Changing a nanobody against an HTH iclR-type domain-containing protein

The target, an HTH iclR-type domain-containing protein, possibly just one domain of it: MNWLDRLSVRELRALRFLREKPQGASLKEISDSLGIPPSSAHGLMQKLLALNLVDKNGQGKYYLTKAGEQVLEKIGAIITG

The starting nanobody, numbered sequentially rather than by an antibody scheme: QVQLVESGGGLVQAGGSLRLSCAASGFTDDPFMMAWYRQAPGKEREWVAAIYVSSGSKKYADSVKGRFTISRDNAKNTVYLQMNSLKPEDTAVYYCYVRSSGSYWGQGTQVTVSA

Here is the predicted structure of the unmutated complex.
């Protein structure tokens, strides 16, 4: 699957941020990290949830799924390789 | 069917060291991230350290940086936590955590650090 055609730069930055937070991150932390309003961060996370690239726990923390980590590894291999 | 077996906990004096182990088995798809959490009495469970399986990248909570080292045996799906310069505030039940297509927890191992 060609994730470069399906994911924006902002969505990739969100995935990279979540990889730095294995414990998960709140919507506020994501909003602050990306420099965007909370409503924009929420919409971005809804898309990533629908794509199964992130998940959300019962405490409102977002984290990478296996698929989300694989996307970042594929993109990293392209850049470095 | 998934089993996470922690070991290595115990009683140790402040300044001492312990090494925790977690053997993971029974997975149908390979883990991509392994971690340690801890829970002190009356407190919420908190993340301690994590390792991403493919890259080997390691992340630590600020409270343990420089004192704890997470590592992994690639062949055995075993994750370790080397804990040095232990403090009484490190006293907690330590839980192994594994993420694959699902999330899995061990039953925990007690670490007690006396002053």

Every structure and every verdict on binding here came from computation, not measurement.

The first variant combined F32W and R99M, and was predicted to associate far less readily than the starting design. The binder's Phe32, in CDR1, had rested against the target's Thr65, Lys66 and Glu69. Its Arg99, in CDR3, had lain against target Tyr63 and hydrogen bonded to the backbone of Leu64, a bond methionine's side chain cannot donate. The variant could not be placed reliably, and the starting design remained the template, the best design so far on which each variant was built.

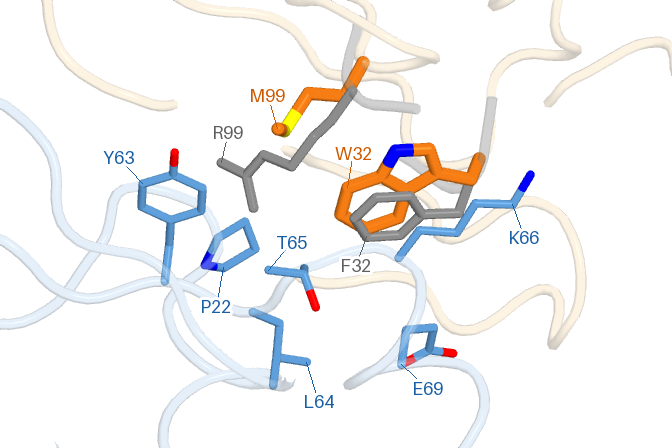
F32W and R99M near target Tyr63, Leu64, Thr65, Lys66 and Glu69, with old side chains gray, new ones orange and target residues blue. The close-ups each come from a single predicted structure, whose polar contacts are dashed; some don't hold up in repeat predictions, and the text doesn't count them.

With Y52K in the sequence, predicted affinity was far lower. Tyr52, in the binder's CDR2, had hydrogen bonded to the backbone of target Arg19 while touching Arg19, Pro22 and Glu69. Lysine gave no dependable binding mode, perhaps because a flexible, charged chain is a poor substitute for a broad ring.

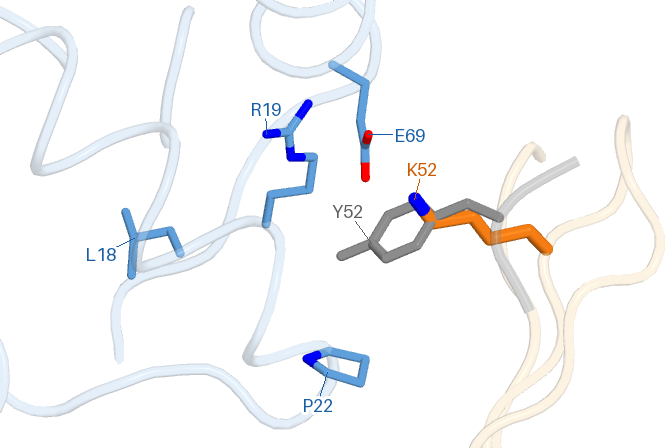
Y52K among target Leu18, Arg19, Pro22 and Glu69.

After F32W alone, the binder was predicted to bind more loosely than the template. Its position on the target again became uncertain, suggesting that the larger ring did not suit phenylalanine's place beside Thr65, Lys66 and Glu69. The loss was smaller than in the first variant, so R99M had probably added damage there.

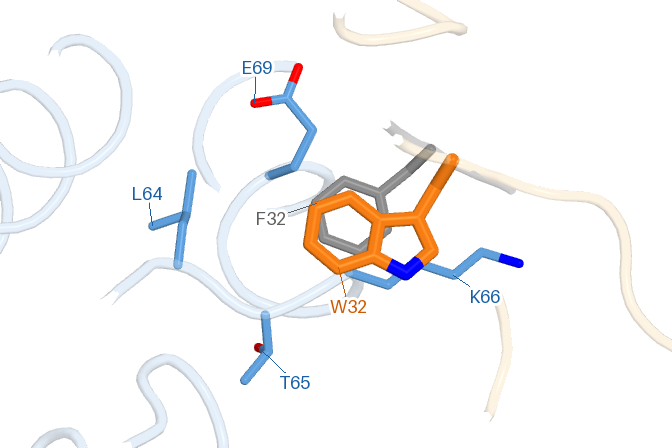
F32W beside target Thr65, Lys66 and Glu69.

For M33L, the affinity prediction went up. Met33 in CDR1 had only grazed the target's Pro22, whereas leucine settled against it. A compact, branched hydrocarbon plausibly fitted the nonpolar proline ring better. This variant became the template.

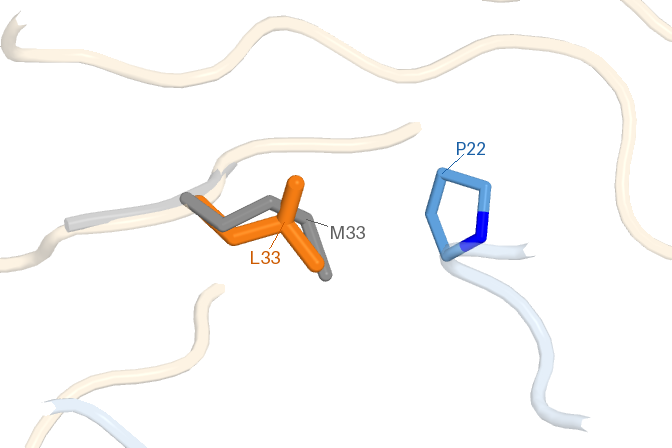
M33L next to target Pro22.

The variant carrying F32D and Y52Q was predicted to engage the target much less readily. It traded the binder's rings at the target's Thr65 and Lys66 and at Arg19 and Pro22 for smaller polar groups, and no trustworthy complex emerged. Lost packing was a likely cause, though the blame could not be divided.

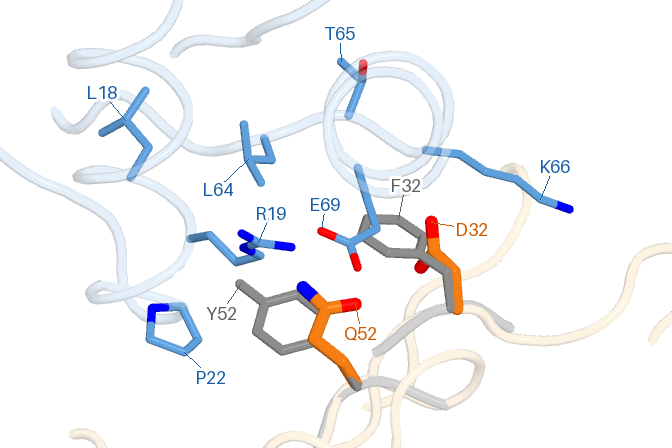
F32D and Y52Q laid onto the template's pose, near target Arg19, Pro22, Thr65, Lys66 and Glu69.

Once Y52S was introduced, computed affinity fell steeply. Serine kept a hydroxyl but had neither the reach nor the surface of tyrosine, which had spanned target Arg19, Pro22 and Glu69. The binder's placement was unresolved, so a hydroxyl alone appeared insufficient.

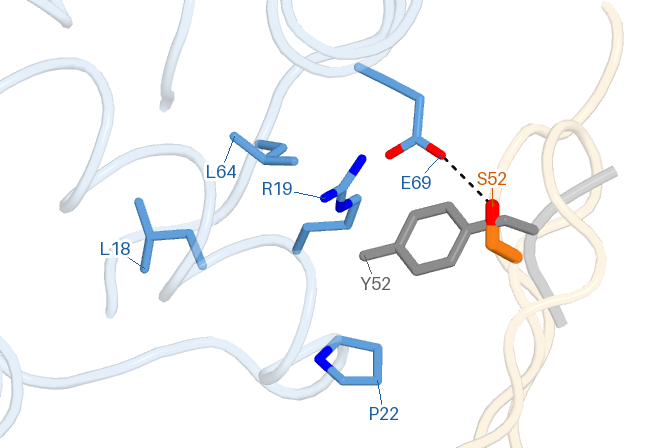
Y52S near target Arg19, Pro22 and Glu69.

Following D30E and Y52L, binding was expected to be far looser, and no reliable pose was found. The binder's Asp30 had made a backbone hydrogen bond with target Lys66, which glutamate could in principle retain. Leucine offered nonpolar bulk without tyrosine's ring or hydroxyl. Earlier results made position 52 the likelier cause, but D30E was not tested alone.

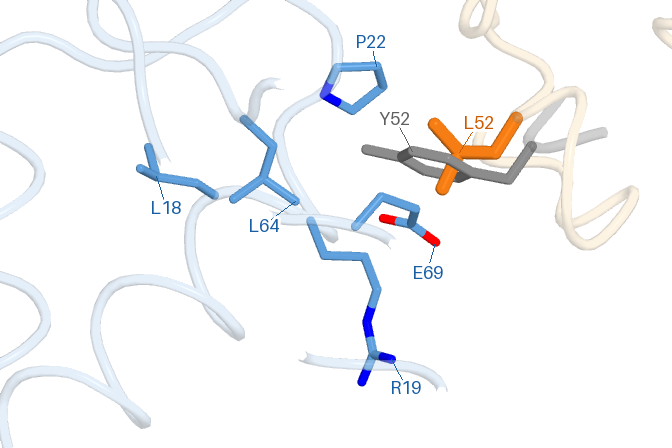
Y52L near target Arg19, Pro22 and Glu69.

S57D moved predicted affinity upward. Ser57 in CDR2 had no lasting contact, but aspartate lay against the target's Arg19 and formed a salt bridge with it. That charge pairing apparently outweighed two costs: binder Lys59 now sat near the similarly positive Arg19, and binder Ser54 lost a hydrogen bond to target Glu73. S57D joined M33L in the template.

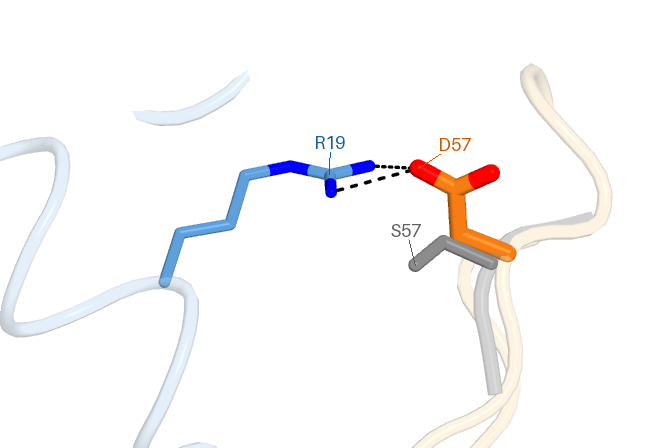
S57D beside target Arg19.

A variant with D57S and G102R was modelled as associating less readily. Restoring serine removed the salt bridge to target Arg19, although Ser54 regained its bond to Glu73 and Lys59 no longer crowded Arg19. Position 102 in CDR3 made no consistent contact as glycine or arginine. The lost bridge was the simplest explanation, and the template kept Asp57.

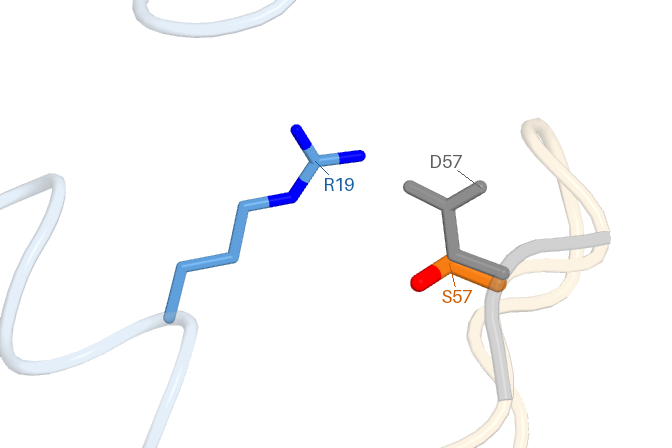
D57S beside target Arg19.

With D30W and K59F in place, predicted affinity was essentially unchanged. Trp30 kept the backbone hydrogen bond to target Lys66. Phe59, in CDR2, gave up lysine's salt bridge to target Glu20, but escaped the repulsion from Arg19 and leaned on Glu20 and Pro22. Binder Asp57 also lost its packing against Arg19. Gains and losses may have cancelled, and neither change was kept.

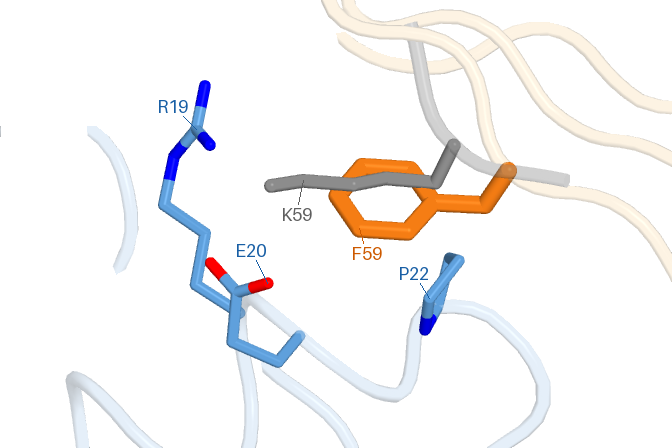
K59F near target Arg19, Glu20 and Pro22.

After L33V and S55N, the binder was expected to hold on much more weakly. Valine, shorter than leucine, lost touch with target Pro22. Asn55 in CDR2 preserved serine's hydrogen bond to target Arg19, and Ser54 recovered its bond to Glu73. The contacts pointed toward position 33, though the paired changes left that unproven.

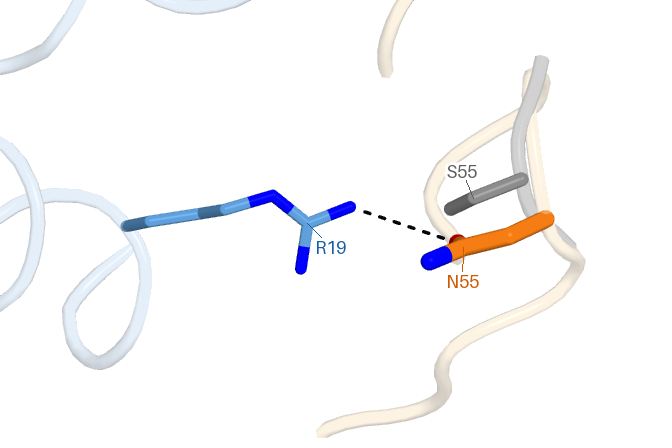
S55N beside target Arg19.

For L33I with R99I, the affinity forecast was sharply down, with no credible placement of the binder. The template's Leu33 had touched target Pro22, while its Arg99 lay against Tyr63 and hydrogen bonded to the backbones of Pro22 and Leu64. Isoleucine at 99 could not supply those bonds, and at 33 it branched closer to the backbone than leucine. Either could have mattered.

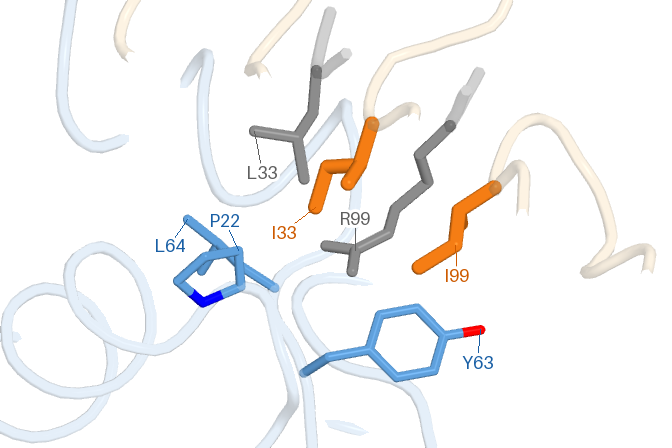
L33I and R99I near target Pro22, Tyr63 and Leu64.

The F32Y and D57E variant was predicted to associate far less readily. Tyr32 stayed against target Thr65 and Lys66 and gained a hydrogen bond to the Leu64 backbone, but lost contact with Glu69. Meanwhile, binder Arg99 lost its own bond to Leu64, and Asp30 its bond to Lys66. The longer Glu57 still paired with target Arg19 but came near the negative Glu20. The new hydrogen bond may simply have displaced a better arrangement.

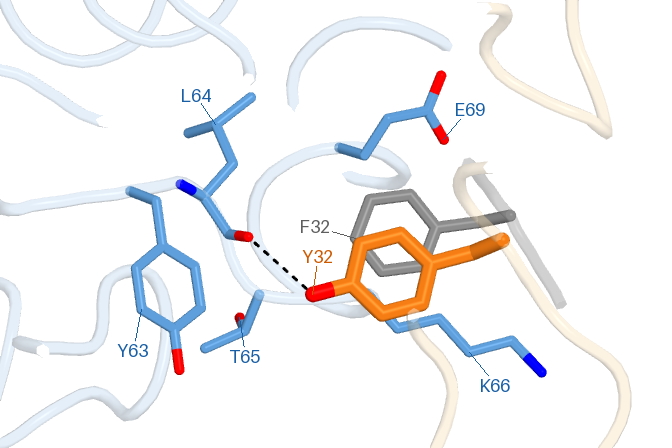
F32Y among target Tyr63, Leu64, Thr65, Lys66 and Glu69.

Once K58T was in the sequence, computed affinity stayed about level. Neither lysine nor threonine at this CDR2 position engaged the target consistently, which probably explained the indifference. Neighboring Asp57 lost its packing against target Arg19 without evident cost. The template stayed as it was.

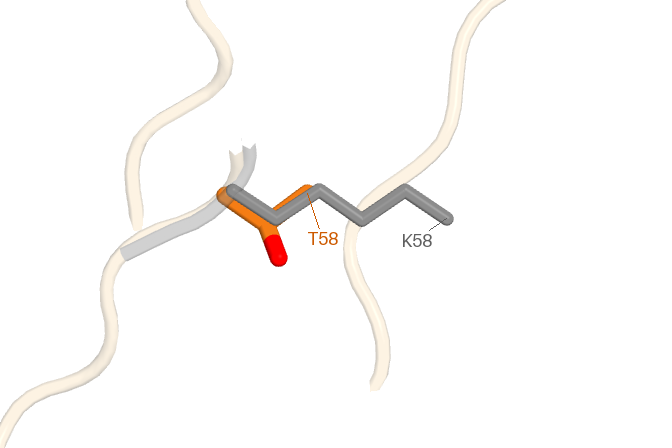
K58T, with no target residue close enough to be drawn.

After A50P and R99L, the binder was expected to bind far more loosely, and its pose was uncertain. Ala50 in CDR2 had sat against target Pro22, and proline there could have distorted the binder's backbone. Leucine, like methionine and isoleucine before it, lacked the hydrogen bond donors with which Arg99 reached the target's backbone.

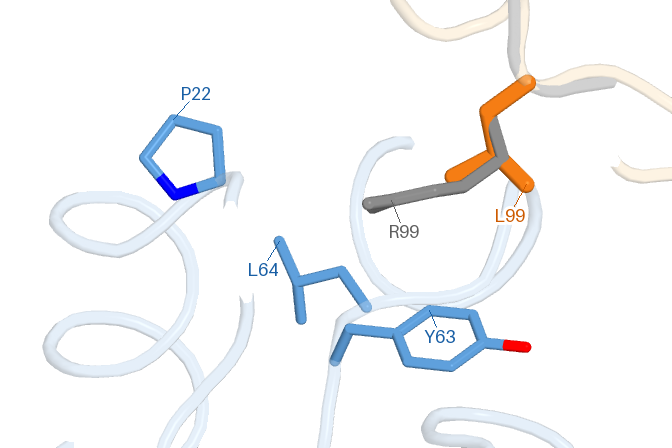
R99L laid onto the template's pose, near target Pro22, Tyr63 and Leu64.

D29R with S54T sent predicted affinity down. In this template, Asp29 in CDR1 only brushed the target's Lys66, and arginine made no stable contact. Thr54 in CDR2 skimmed target Glu73 just as serine had. Putting a positive charge near Lys66 may have hurt, but the contacts did not really explain the decline.

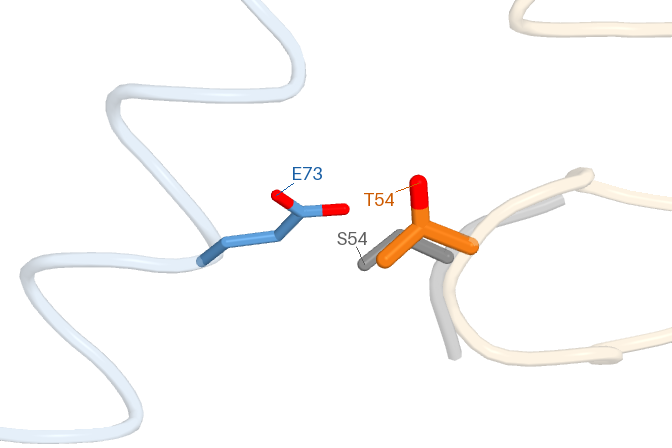
S54T beside target Glu73.

The variant with S54R and S55D was predicted to associate more readily than the template. Where Ser54 had hardly reached target Glu73, arginine lay against it and formed a salt bridge with Glu69. Asp55 turned serine's hydrogen bond to target Arg19 into a salt bridge. Binder Lys59 no longer crowded Arg19, although Arg54 now approached it, and Asp57 lost its packing there and neared Glu20. Matching charges to both target helices seemed to outweigh the repulsions. Neither change was tested alone, and both were kept.

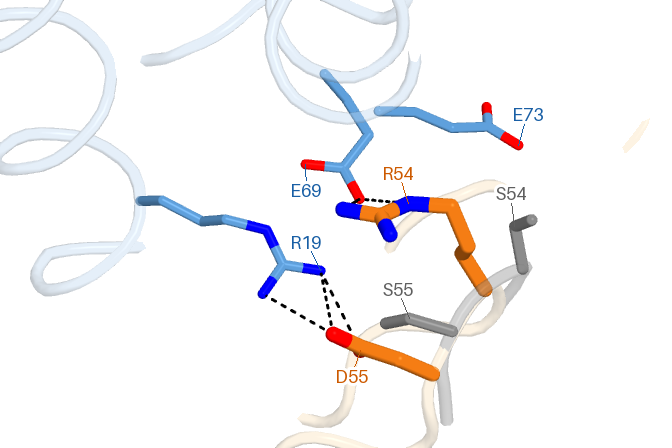
S54R and S55D with target Arg19, Glu69 and Glu73.

That variant was the best overall. It carried M33L, S54R, S55D and S57D, had a confidently modelled interface, and was predicted to bind far better than the starting design.

Its sequence: QVQLVESGGGLVQAGGSLRLSCAASGFTDDPFLMAWYRQAPGKEREWVAAIYVRDGDKKYADSVKGRFTISRDNAKNTVYLQMNSLKPEDTAVYYCYVRSSGSYWGQGTQVTVSA

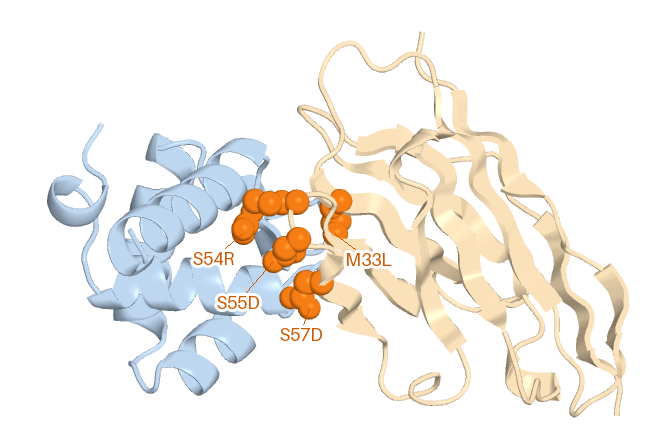
The whole final complex, with the target pale blue, the binder pale orange and side chains that differ from the start as orange spheres.

The predictions favored a binder that kept its central packing and added complementary charges around it. Tyr52 belonged against the target's Arg19 and Glu69, Phe32 against Thr65, Lys66 and Glu69, and Arg99 against Tyr63, bonding to the backbones of Pro22 and Leu64. The target's Pro22 suited nonpolar company, from Leu33, Ala50 and the framework's Trp47. Around that core, the favored arrangement put aspartates at binder positions 55 and 57 facing Arg19, and arginine at 54 facing Glu69 and Glu73, with the evidence clearest for Asp57. The final design also paired Asp29 with target Lys66 and Lys59 with Glu20, while binder positions 30, 58 and 59 appeared more forgiving.

The predictions argued against replacing Tyr52 with a nonaromatic residue or enlarging Phe32 to tryptophan. On evidence from paired changes, they also disfavored aspartate or tyrosine at 32, a nonpolar residue at 99, and valine or isoleucine at 33.